Researcher: The target is a DUF1579 domain-containing protein from Hyphomicrobiales: MTPPDKVAPDPIQTPPGPAEQPANPAAMDAIGVPAKVWAVRIAGGWEADGKRGFSRVIGTFEGDAQRLTVQWLAEPDGRVVGSKVLEDEEAAKLTFGDMRAEPEDRGGVTVFLDTLPDADGIRDTWVLIIGGPGEARFGPAMN

The starting antibody Fv, numbered sequentially along each chain, is: VH: EVQLQQSGAELVKAGASVKLSCPASGLDFTELFMHWVKQRPEQGLEWIGRIDPEFGFQKFDPKFQGKATITADTSSNTAYLQLSSLTSEDTAVYYCARPATRGKAYWGQGTTLTVSS VL: DIQMTQSSSSFSVSLGDRVTITCKATEDVSYYLAWYQQKPGSAPRLLISGASELATGVPSRFSGSGSGKDYTLSITSLQTEDVATYYCQQSYTYRLTFGGGTKLEIK

Here is the predicted structure of the unmutated complex.
């Protein structure tokens, strides 16, 4: 009988390099997307001041409510160069579903935001217009 | 009380241009789109296009590309429709219209444009 | 582009009737459908948005229904003030399109 007291060698303790980032502990899933994110949609391209990139819309749950955020990412590294949380008292009462993006004729993109029926079975139509970094607005479509 | 108080009737010669105005009051002018709609005599409604007054984004029905320009002046809370190279087909009533939340929409009273030869 | 068709250009109706006006789209518009009322000399008035949402101040005798490509406006007890032309309009795409209109006329 051998009670092998195997002494594991101490791993070499070196600080991680500046490029190493720990995974986000709150996103303990296989792909690293926080569970509160219910949607990510690429919206459209932008070009300003000799730079270019793309915009995206991110839907998150904040408790029982939904929040929409627009981010502008720069090429080539995908660095976020702008972020805008969309706020509207009437929109806060809605539950959003699918998003459909359509380019604007003079630059920018319009995102049509589908709503789920409310308690009375009513659906509103909302749009999000996105331009260059920082340029976004949110409101009802014509109908 | 929201009001879209469109400019008065216009009589304009063919080949010229015209600029119709839609001053708005009782609302946050930059919050929502402003739309323009055409209605020829005894006929239906045609959407021309719309503008986002805050950022100036415009969208047009392809039929009106090159014919119509839509602008907005946030200092006077006024939207404009400019029509170029006028023909008799442009004789119509032109409405500005604005959506609102919870199933509301506001329409101007309309501006009658008559294009003479 | 999405074309909107109202199959009847006019209806002859009597006061108190239940009136049903139909609207068909060439493509699925997923409830992005509005109904407008227009009387001679006046701007259109929004009646219904989102296929079924009654606009502010519209009497409850008006209702909207439908899905996909097929939508209906109903008036359950026609009043004299309901004599008008009715238009459907889709907002599923940026290019808004209207139906040709349906005019109600008293018999």
């Amino acid at each position: 009988m051998t009670p092998p007291d195997k002494v594991a060698p101490d791993p070499i303790q070196t600080p991680p390099g500046p490029a190493e980032q720990p995974a986000n502990p709150a996103a303990m899933d296989a792909i690293g997307v926080p569970a509160k994110v219910w949607a990510v949609r690429i919206a459209g391209g932008w070009e300003a001041d000799g730079k270019r990139g793309f915009s995206r819309v991110i839907g998150t749950f904040e408790g029982d409510a939904q929040r929409l955020t627009v981010q502008w990412l720069a090429e080539p590294d995908g660095r976020v160069v702008g972020s805008k949380v969309l706020e509207d008292e009437e929109a806060a009462k809605l539950t959003f579903g699918d998003m459909r993006a359509e380019p604007e004729d003079r630059g920018g993109v319009t995102v049509f935001l589908d709503t789920l029926p409310d308690a009375d079975g009513i659906r509103d139509t909302w749009v999000l217009i996105i331009g260059g970094p920082g340029e976004a607005r949110f409101g009802p479509a014509m109908n | 009380e929201v009001q879209l108080q469109q400019s008065g009737a216009e009589l304009v010669k063919a080949g010229a241009s015209v600029k119709l105005s839609c001053p708005a009051s009782g609302l946050d002018f930059t919050e929502l789109f402003m739309h323009w709609v055409k209605q020829r005599p005894e006929q239906g409604l045609e959407w021309i296009g719309r503008i986002d007054p805050e950022f100036g984004f415009q969208k047009f029905d392809p039929k009106f590309q090159g014919k119509a320009t839509i602008t907005a002046d946030t200092s006077s809370n006024t939207a404009y429709l400019q029509l170029s190279s006028l023909t008799s087909e442009d004789t119509a009533v032109y409405y500005c219209a604005r959506p609102a939340t919870r199933g509301k929409a506001y329409w101007g009273q309309g501006t009658t444009l008559t294009v003479s030869s | 582009d999405i074309q909107m068709t109202q199959s009847s250009s006019s209806f002859s109706v009597s006061l108190g009737d239940r009136v049903t006006i139909t609207c068909k789209a060439t493509e699925d518009v997923s409830y992005y459908l509005a109904w407008y009322q227009q009387k001679p000399g006046s701007a259109p008035r929004l009646l219904i948005s989102g296929a079924s949402e009654l606009a502010t101040g519209v009497p409850s005798r008006f209702s909207g229904s439908g899905s996909g490509k097929d939508y209906t406006l109903s008036i359950t007890s026609l009043q004299t003030e309901d004599v008008a032309t009715y238009y459907c309009q889709q907002s599923y795409t940026y290019r808004l399109t209207f139906g040709g209109g349906t005019k109600l006329e008293i018999k």

Modeller: Every structure and binding effect discussed here is computed, not measured.

Researcher: What does heavy-chain E31R/Q58T/T101Y do?

Modeller: Predicted affinity decreases sharply from the start. Originally, heavy-chain E31 sits near the like-charged target D88, Q58 rests against target R106, and T101 against target W126 and P140. The mutant cannot be placed reliably, so contacts don't explain the drop.

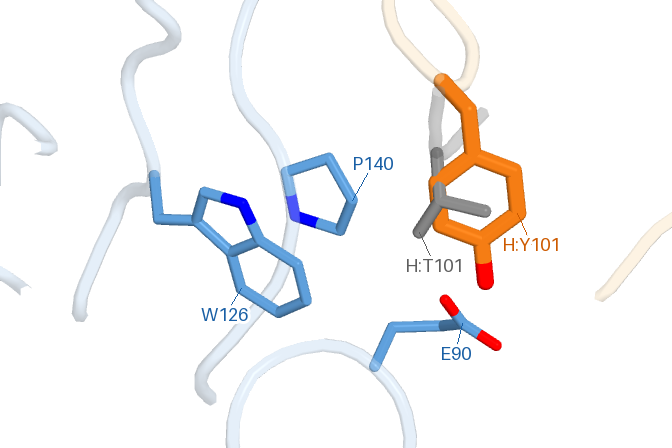
Heavy-chain T101Y by target E90, W126 and P140, with the old side chain gray, the new orange and the target blue. Here and below, any dashes link polar atoms that lie close in one sampled model; the text follows the consensus of the predictions, so the two can differ.

Researcher: And heavy-chain Q58T/P99G with light-chain Y32N?

Modeller: It ranks level with the start, which stays. Heavy-chain T58 leaves target R106, and G99 gives up proline's contact with target A141 and M142. Light-chain N32 hydrogen-bonds to target T125, where tyrosine bonded to D114. These losses appear tolerable or offset.

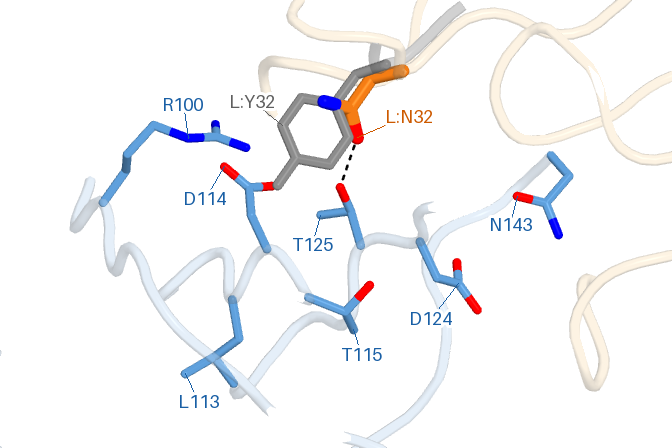
Light-chain Y32N near target D114 and T125.

Researcher: How about heavy-chain D52E/F57D with light-chain Y31T?

Modeller: The predicted effect is strongly negative. In the starting CDR-H2, D52 pairs with target R137, and F57 covers target E104 and I129 through G131; light-chain Y31 touches target R123. No dependable structure emerges, though swapping a ring for an acid beside target E104 could cost packing and add repulsion.

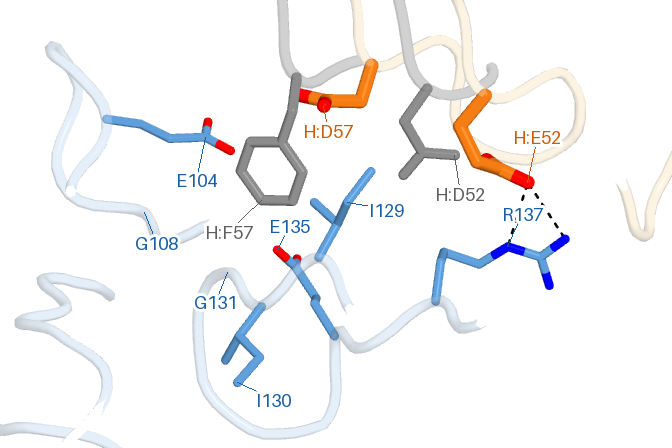
Heavy-chain D52E/F57D with target E104, I129 and R137.

Researcher: What of heavy-chain L32S/E54G with light-chain Y94F?

Modeller: This ranks far lower than the start. Beforehand, heavy-chain L32 lies against target P140, heavy-chain E54 forms a salt bridge with target R137, and light-chain Y94 contacts target E102. The new arrangement is too uncertain to show which change matters.

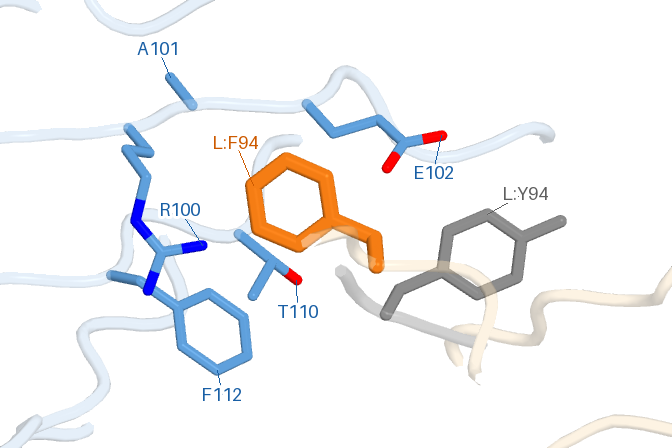
Light-chain Y94F beside target E102 and F112.

Researcher: What happens with heavy-chain E31R and light-chain Y32H/Y94G?

Modeller: Predicted affinity increases greatly, making this the best design so far. In CDR-H1, R31 replaces a like-charge pairing with salt bridges to target D88 and E90, keeping its backbone bond to target R137. Light-chain H32 hydrogen-bonds to target T125 as well as D114. Light-chain G94 retains the backbone bond to target E102, which needs no side chain. Matching the acidic patch plausibly helps, but the mutations share the credit, and all carry forward.

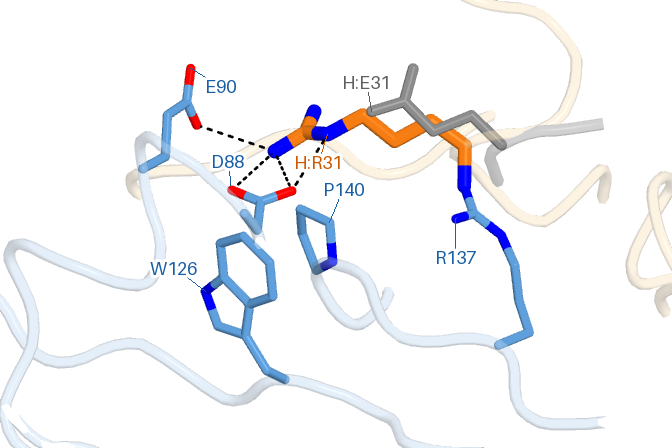
Heavy-chain E31R with target D88, E90 and R137.

Researcher: On that background, what about heavy-chain L32Y/D52T/A100F?

Modeller: The ranking hardly moves, so they are not kept. The binder shifts, with its Y32 reaching target A141 through N143 and its F100 meeting target A141. Heavy-chain T52 loses the salt bridge to target R137, but heavy-chain E54 picks one up, perhaps compensating.

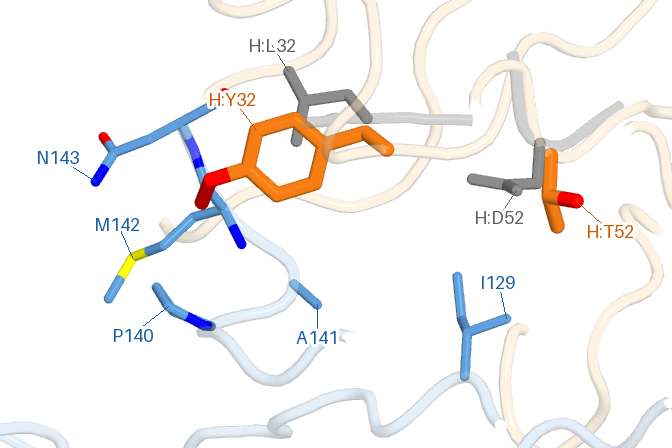
Heavy-chain L32Y/D52T near target I129, M142 and N143, with the old binder overlaid on the new pose.

Researcher: And heavy-chain F33S/R50A with light-chain S91Y?

Modeller: Predicted affinity decreases. Heavy-chain F33 had covered target V127 and I129, heavy-chain R50 had paired with target E104, and light-chain S91 had bonded to the backbone of target M142. None of the replacements holds a lasting contact, suggesting a cost in both hydrophobic burial and polar pairing.

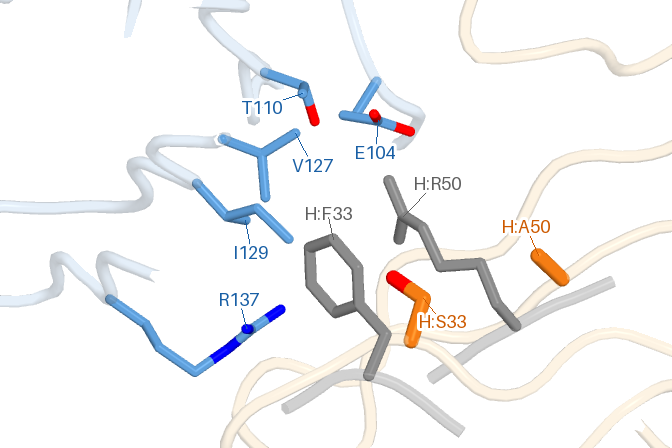
Heavy-chain F33S/R50A with target E104, V127 and I129.

Researcher: How does light-chain T93K/G94D fare?

Modeller: Its predicted effect is neutral, and it is set aside. CDR-L3 position 93 only grazes the target either way. Light-chain D94 keeps the backbone bond to target E102 and adds contact with target F112, but its charge lies near target E102 and E104, possibly cancelling any gain.

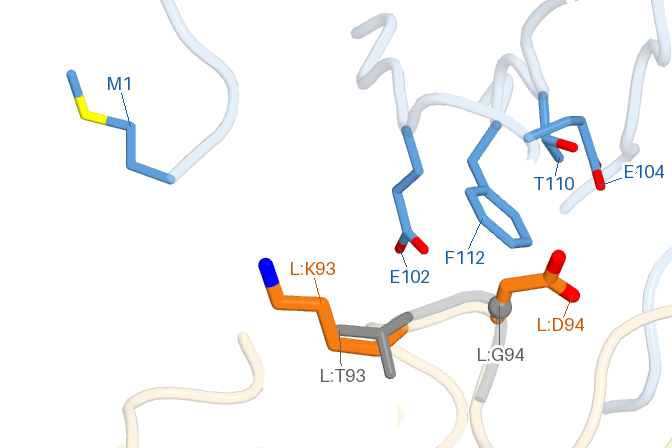
Light-chain T93K/G94D near target E102, E104 and F112.

Researcher: What about heavy-chain P99G/A100P/T101W?

Modeller: It ranks alongside the best design so far, which stands. Within CDR-H3, P100 takes over contact with target M142 from P99. Heavy-chain W101 still meets target P140 but lacks threonine's hydrogen bond to target E90 and contact with W126. New light-chain contacts with target R100 and M142 may balance that.

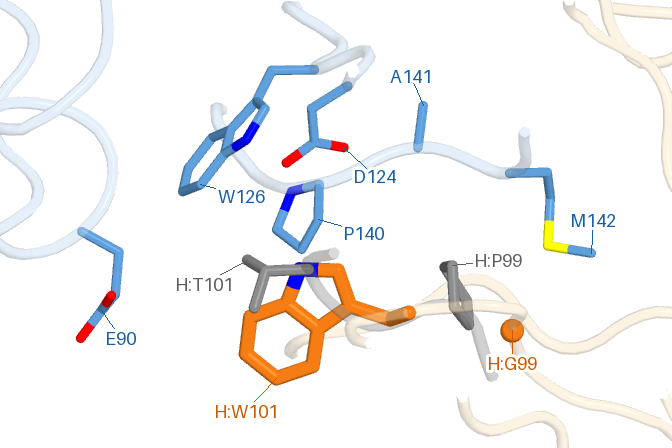
Heavy-chain P99G/T101W with target E90, W126, P140 and M142.

Researcher: And light-chain H32N/E53Q?

Modeller: Predicted affinity is essentially unchanged, so neither is adopted. Light-chain N32 keeps the hydrogen bond to target T125 but drops the one to D114, while Q53 in CDR-L2 leans on target I122 as glutamate did. Neutral amides seem acceptable at both sites.

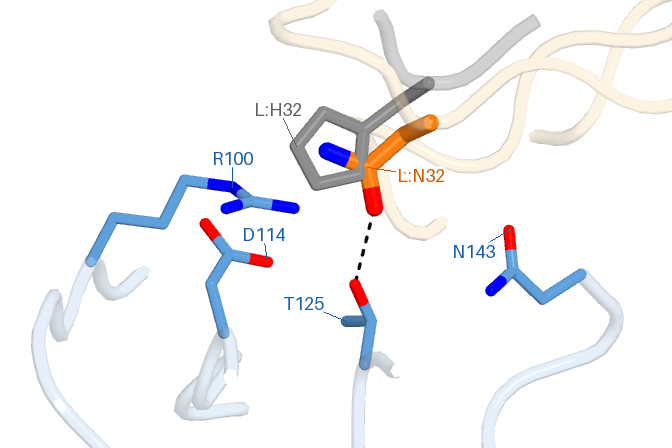
Light-chain H32N beside target D114 and T125.

Researcher: What does heavy-chain Q58T/T101Y do here?

Modeller: It ranks higher and becomes the best design so far. Heavy-chain T58 hydrogen-bonds to target D105, where glutamine only brushed E104. Heavy-chain Y101 preserves threonine's contacts, adds a hydrogen bond to target W126 and spreads its ring against target E90 and D124. Neighbouring heavy-chain R102 gains a salt bridge to target D124. This design differs from the first mutant only by light-chain Y32H/Y94G, so the same heavy chain fares very differently depending on its partner.

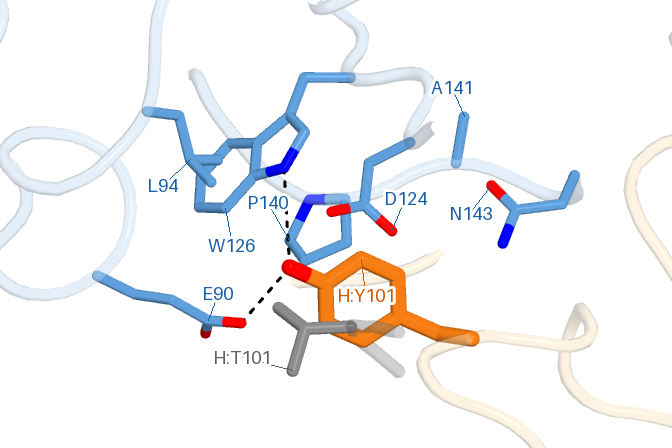
Heavy-chain T101Y among target E90, D124, W126 and P140.

Researcher: How about heavy-chain F57L/Y101L with light-chain E53V?

Modeller: The predicted effect is negative. Heavy-chain L57 reaches only target I129, whereas phenylalanine also covered E104, G108 and G131. Heavy-chain L101 retains much of its packing but cannot hydrogen-bond to target E90 or W126 as tyrosine did. Light-chain V53 loses a bond to the backbone of target R123. These aliphatic side chains probably offer too little reach or polarity.

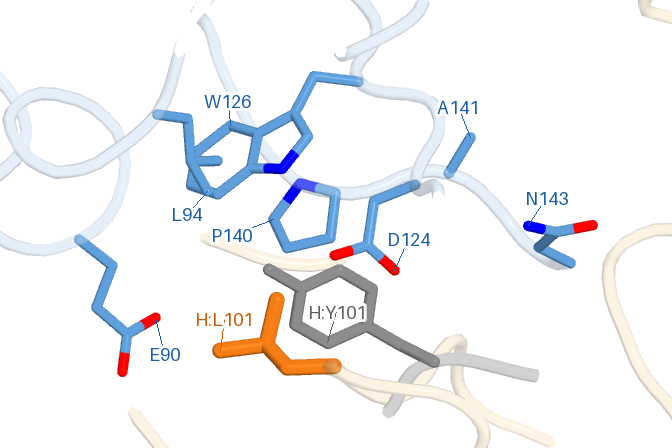
Heavy-chain Y101L with target E90, D124 and W126.

Researcher: And heavy-chain P99V with light-chain Y92E/G94Y?

Modeller: That design ranks much lower. Local contacts don't explain it: heavy-chain V99 adds target N143, and light-chain E92 trades packing for a salt bridge with target R100. Possible costs are that light-chain Y94 touches target E102 without glycine's backbone bond, and that heavy-chain R31 loses target E90 and P140.

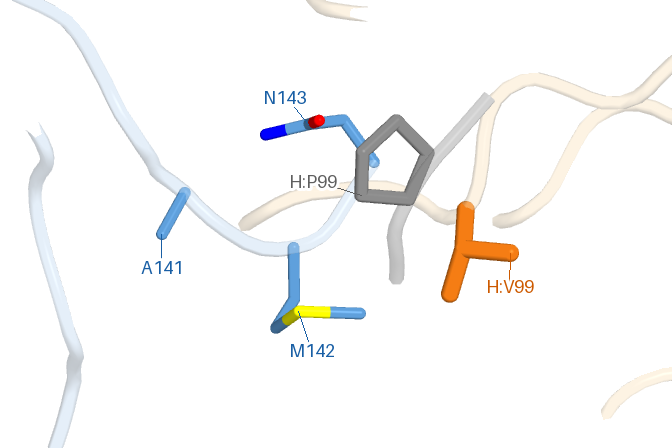
Heavy-chain P99V near target A141, M142 and N143.

Researcher: What comes of heavy-chain R102P with light-chain Y92T?

Modeller: Predicted affinity decreases steeply. Proline removes the CDR-H3 salt bridge to target D124 and may constrain the loop. Light-chain T92 keeps its backbone bond to target R100 but lacks the ring that lay against it. Heavy-chain R31 again loses target E90, so the disturbance appears to spread.

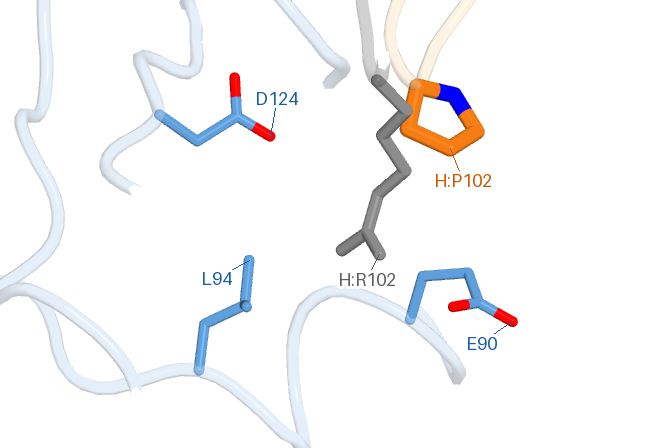
Heavy-chain R102P with target E90, L94 and D124.

Researcher: What about heavy-chain E54Q/F57K?

Modeller: The predicted effect is large and negative. Heavy-chain Q54 touches target R137 as glutamate did, but K57 retains only target I129 from phenylalanine's broad footprint. Losing the ring is the likelier cause, consistent with the leucine and aspartate designs, although position 57 never changes alone.

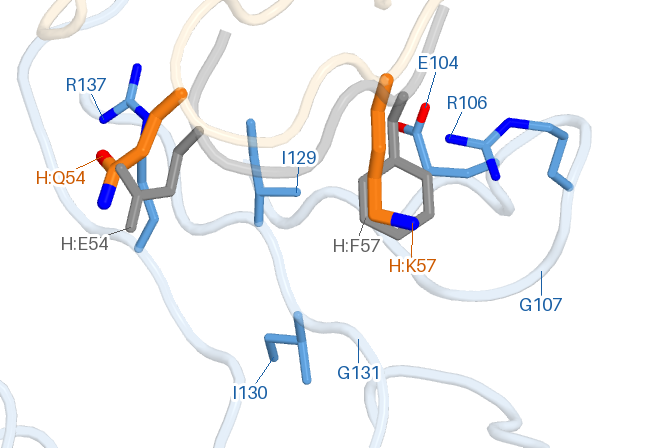
Heavy-chain E54Q/F57K near target E104, I129 and R137.

Researcher: And heavy-chain R31K/P99F with light-chain E53Q?

Modeller: The predicted effect is positive, and this is now the best design so far. Heavy-chain K31 keeps the salt bridge to target D88, loses E90, and gains a bond to the backbone of target F138. Heavy-chain F99 meets target M142 as proline did. Light-chain Q53 adds packing against target R123, and heavy-chain R102 settles against target I122 and D124. A closer fit may explain the gain, though no mutation is isolated.

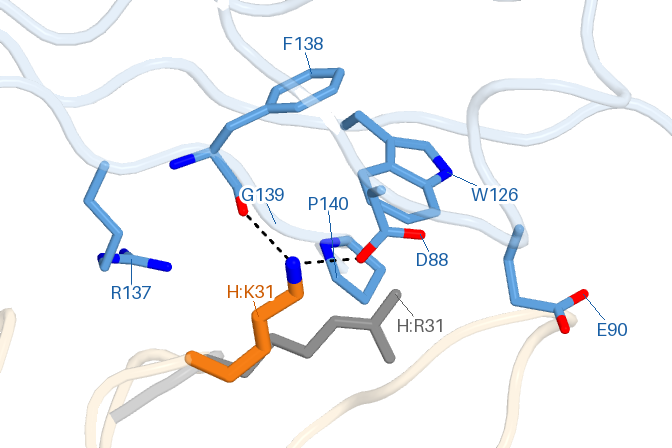
Heavy-chain R31K with target D88, E90 and F138.

Researcher: How does heavy-chain L32A/D52W with light-chain G50D fare?

Modeller: It ranks lower. Heavy-chain A32 loses target P140, and W52 lies on target V127 and I129 without aspartate's salt bridge to R137. Light-chain D50 loses glycine's backbone bond to target N143. The binder shifts, parting heavy-chain K31 from target D88. Heavy-chain E54 again pairs with target R137, apparently not enough to compensate here.

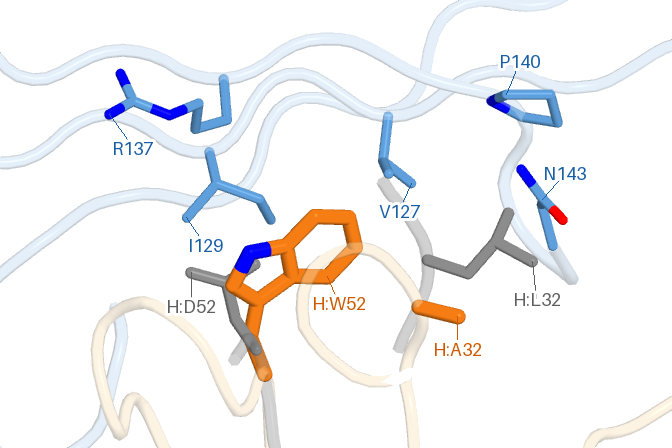
Heavy-chain L32A/D52W near target I129, R137 and P140.

Researcher: Which design is best overall?

Modeller: The one carrying heavy-chain E31K/Q58T/P99F/T101Y and light-chain Y32H/E53Q/Y94G. It ranks far higher than the start, with a confidently predicted interface: VH: EVQLQQSGAELVKAGASVKLSCPASGLDFTKLFMHWVKQRPEQGLEWIGRIDPEFGFTKFDPKFQGKATITADTSSNTAYLQLSSLTSEDTAVYYCARFAYRGKAYWGQGTTLTVSS VL: DIQMTQSSSSFSVSLGDRVTITCKATEDVSYHLAWYQQKPGSAPRLLISGASQLATGVPSRFSGSGSGKDYTLSITSLQTEDVATYYCQQSYTGRLTFGGGTKLEIK

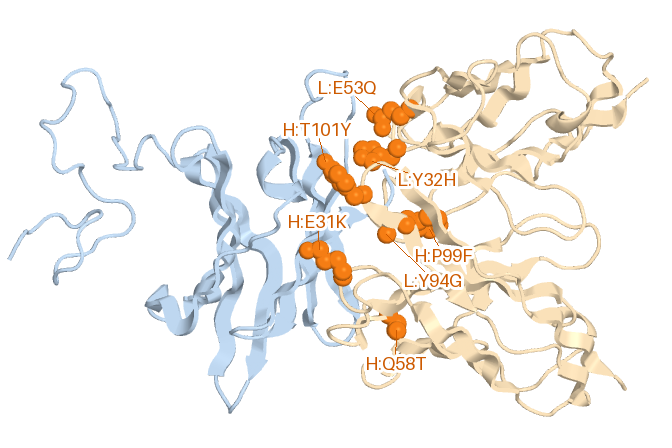
The final complex, target pale blue and binder pale orange, with side chains that differ from the start as orange spheres.

Researcher: What does this target want from a binder?

Modeller: The predictions favor positive charges facing its acids: lysine or arginine at heavy-chain 31 by target D88, heavy-chain R50 by target E104, and heavy-chain R102 by target D118 and D124. They favor aromatic rings at heavy-chain 33 and 57 around target I129, and tyrosine at heavy-chain 101 against target W126 and P140, given light-chain H32 and G94. An acid in CDR-H2 suits target R137.

On the light chain, they favor a hydrogen-bonding residue at 32 for target T125, tyrosine at 92 against target R100, and glycines at 50 and 94, whose backbones bond to target N143 and E102.

Designs that strip those rings or positive charges, or lose those backbone bonds, rank lower, so avoid such changes. Because the mutations come in groups, each single-position preference remains an inference.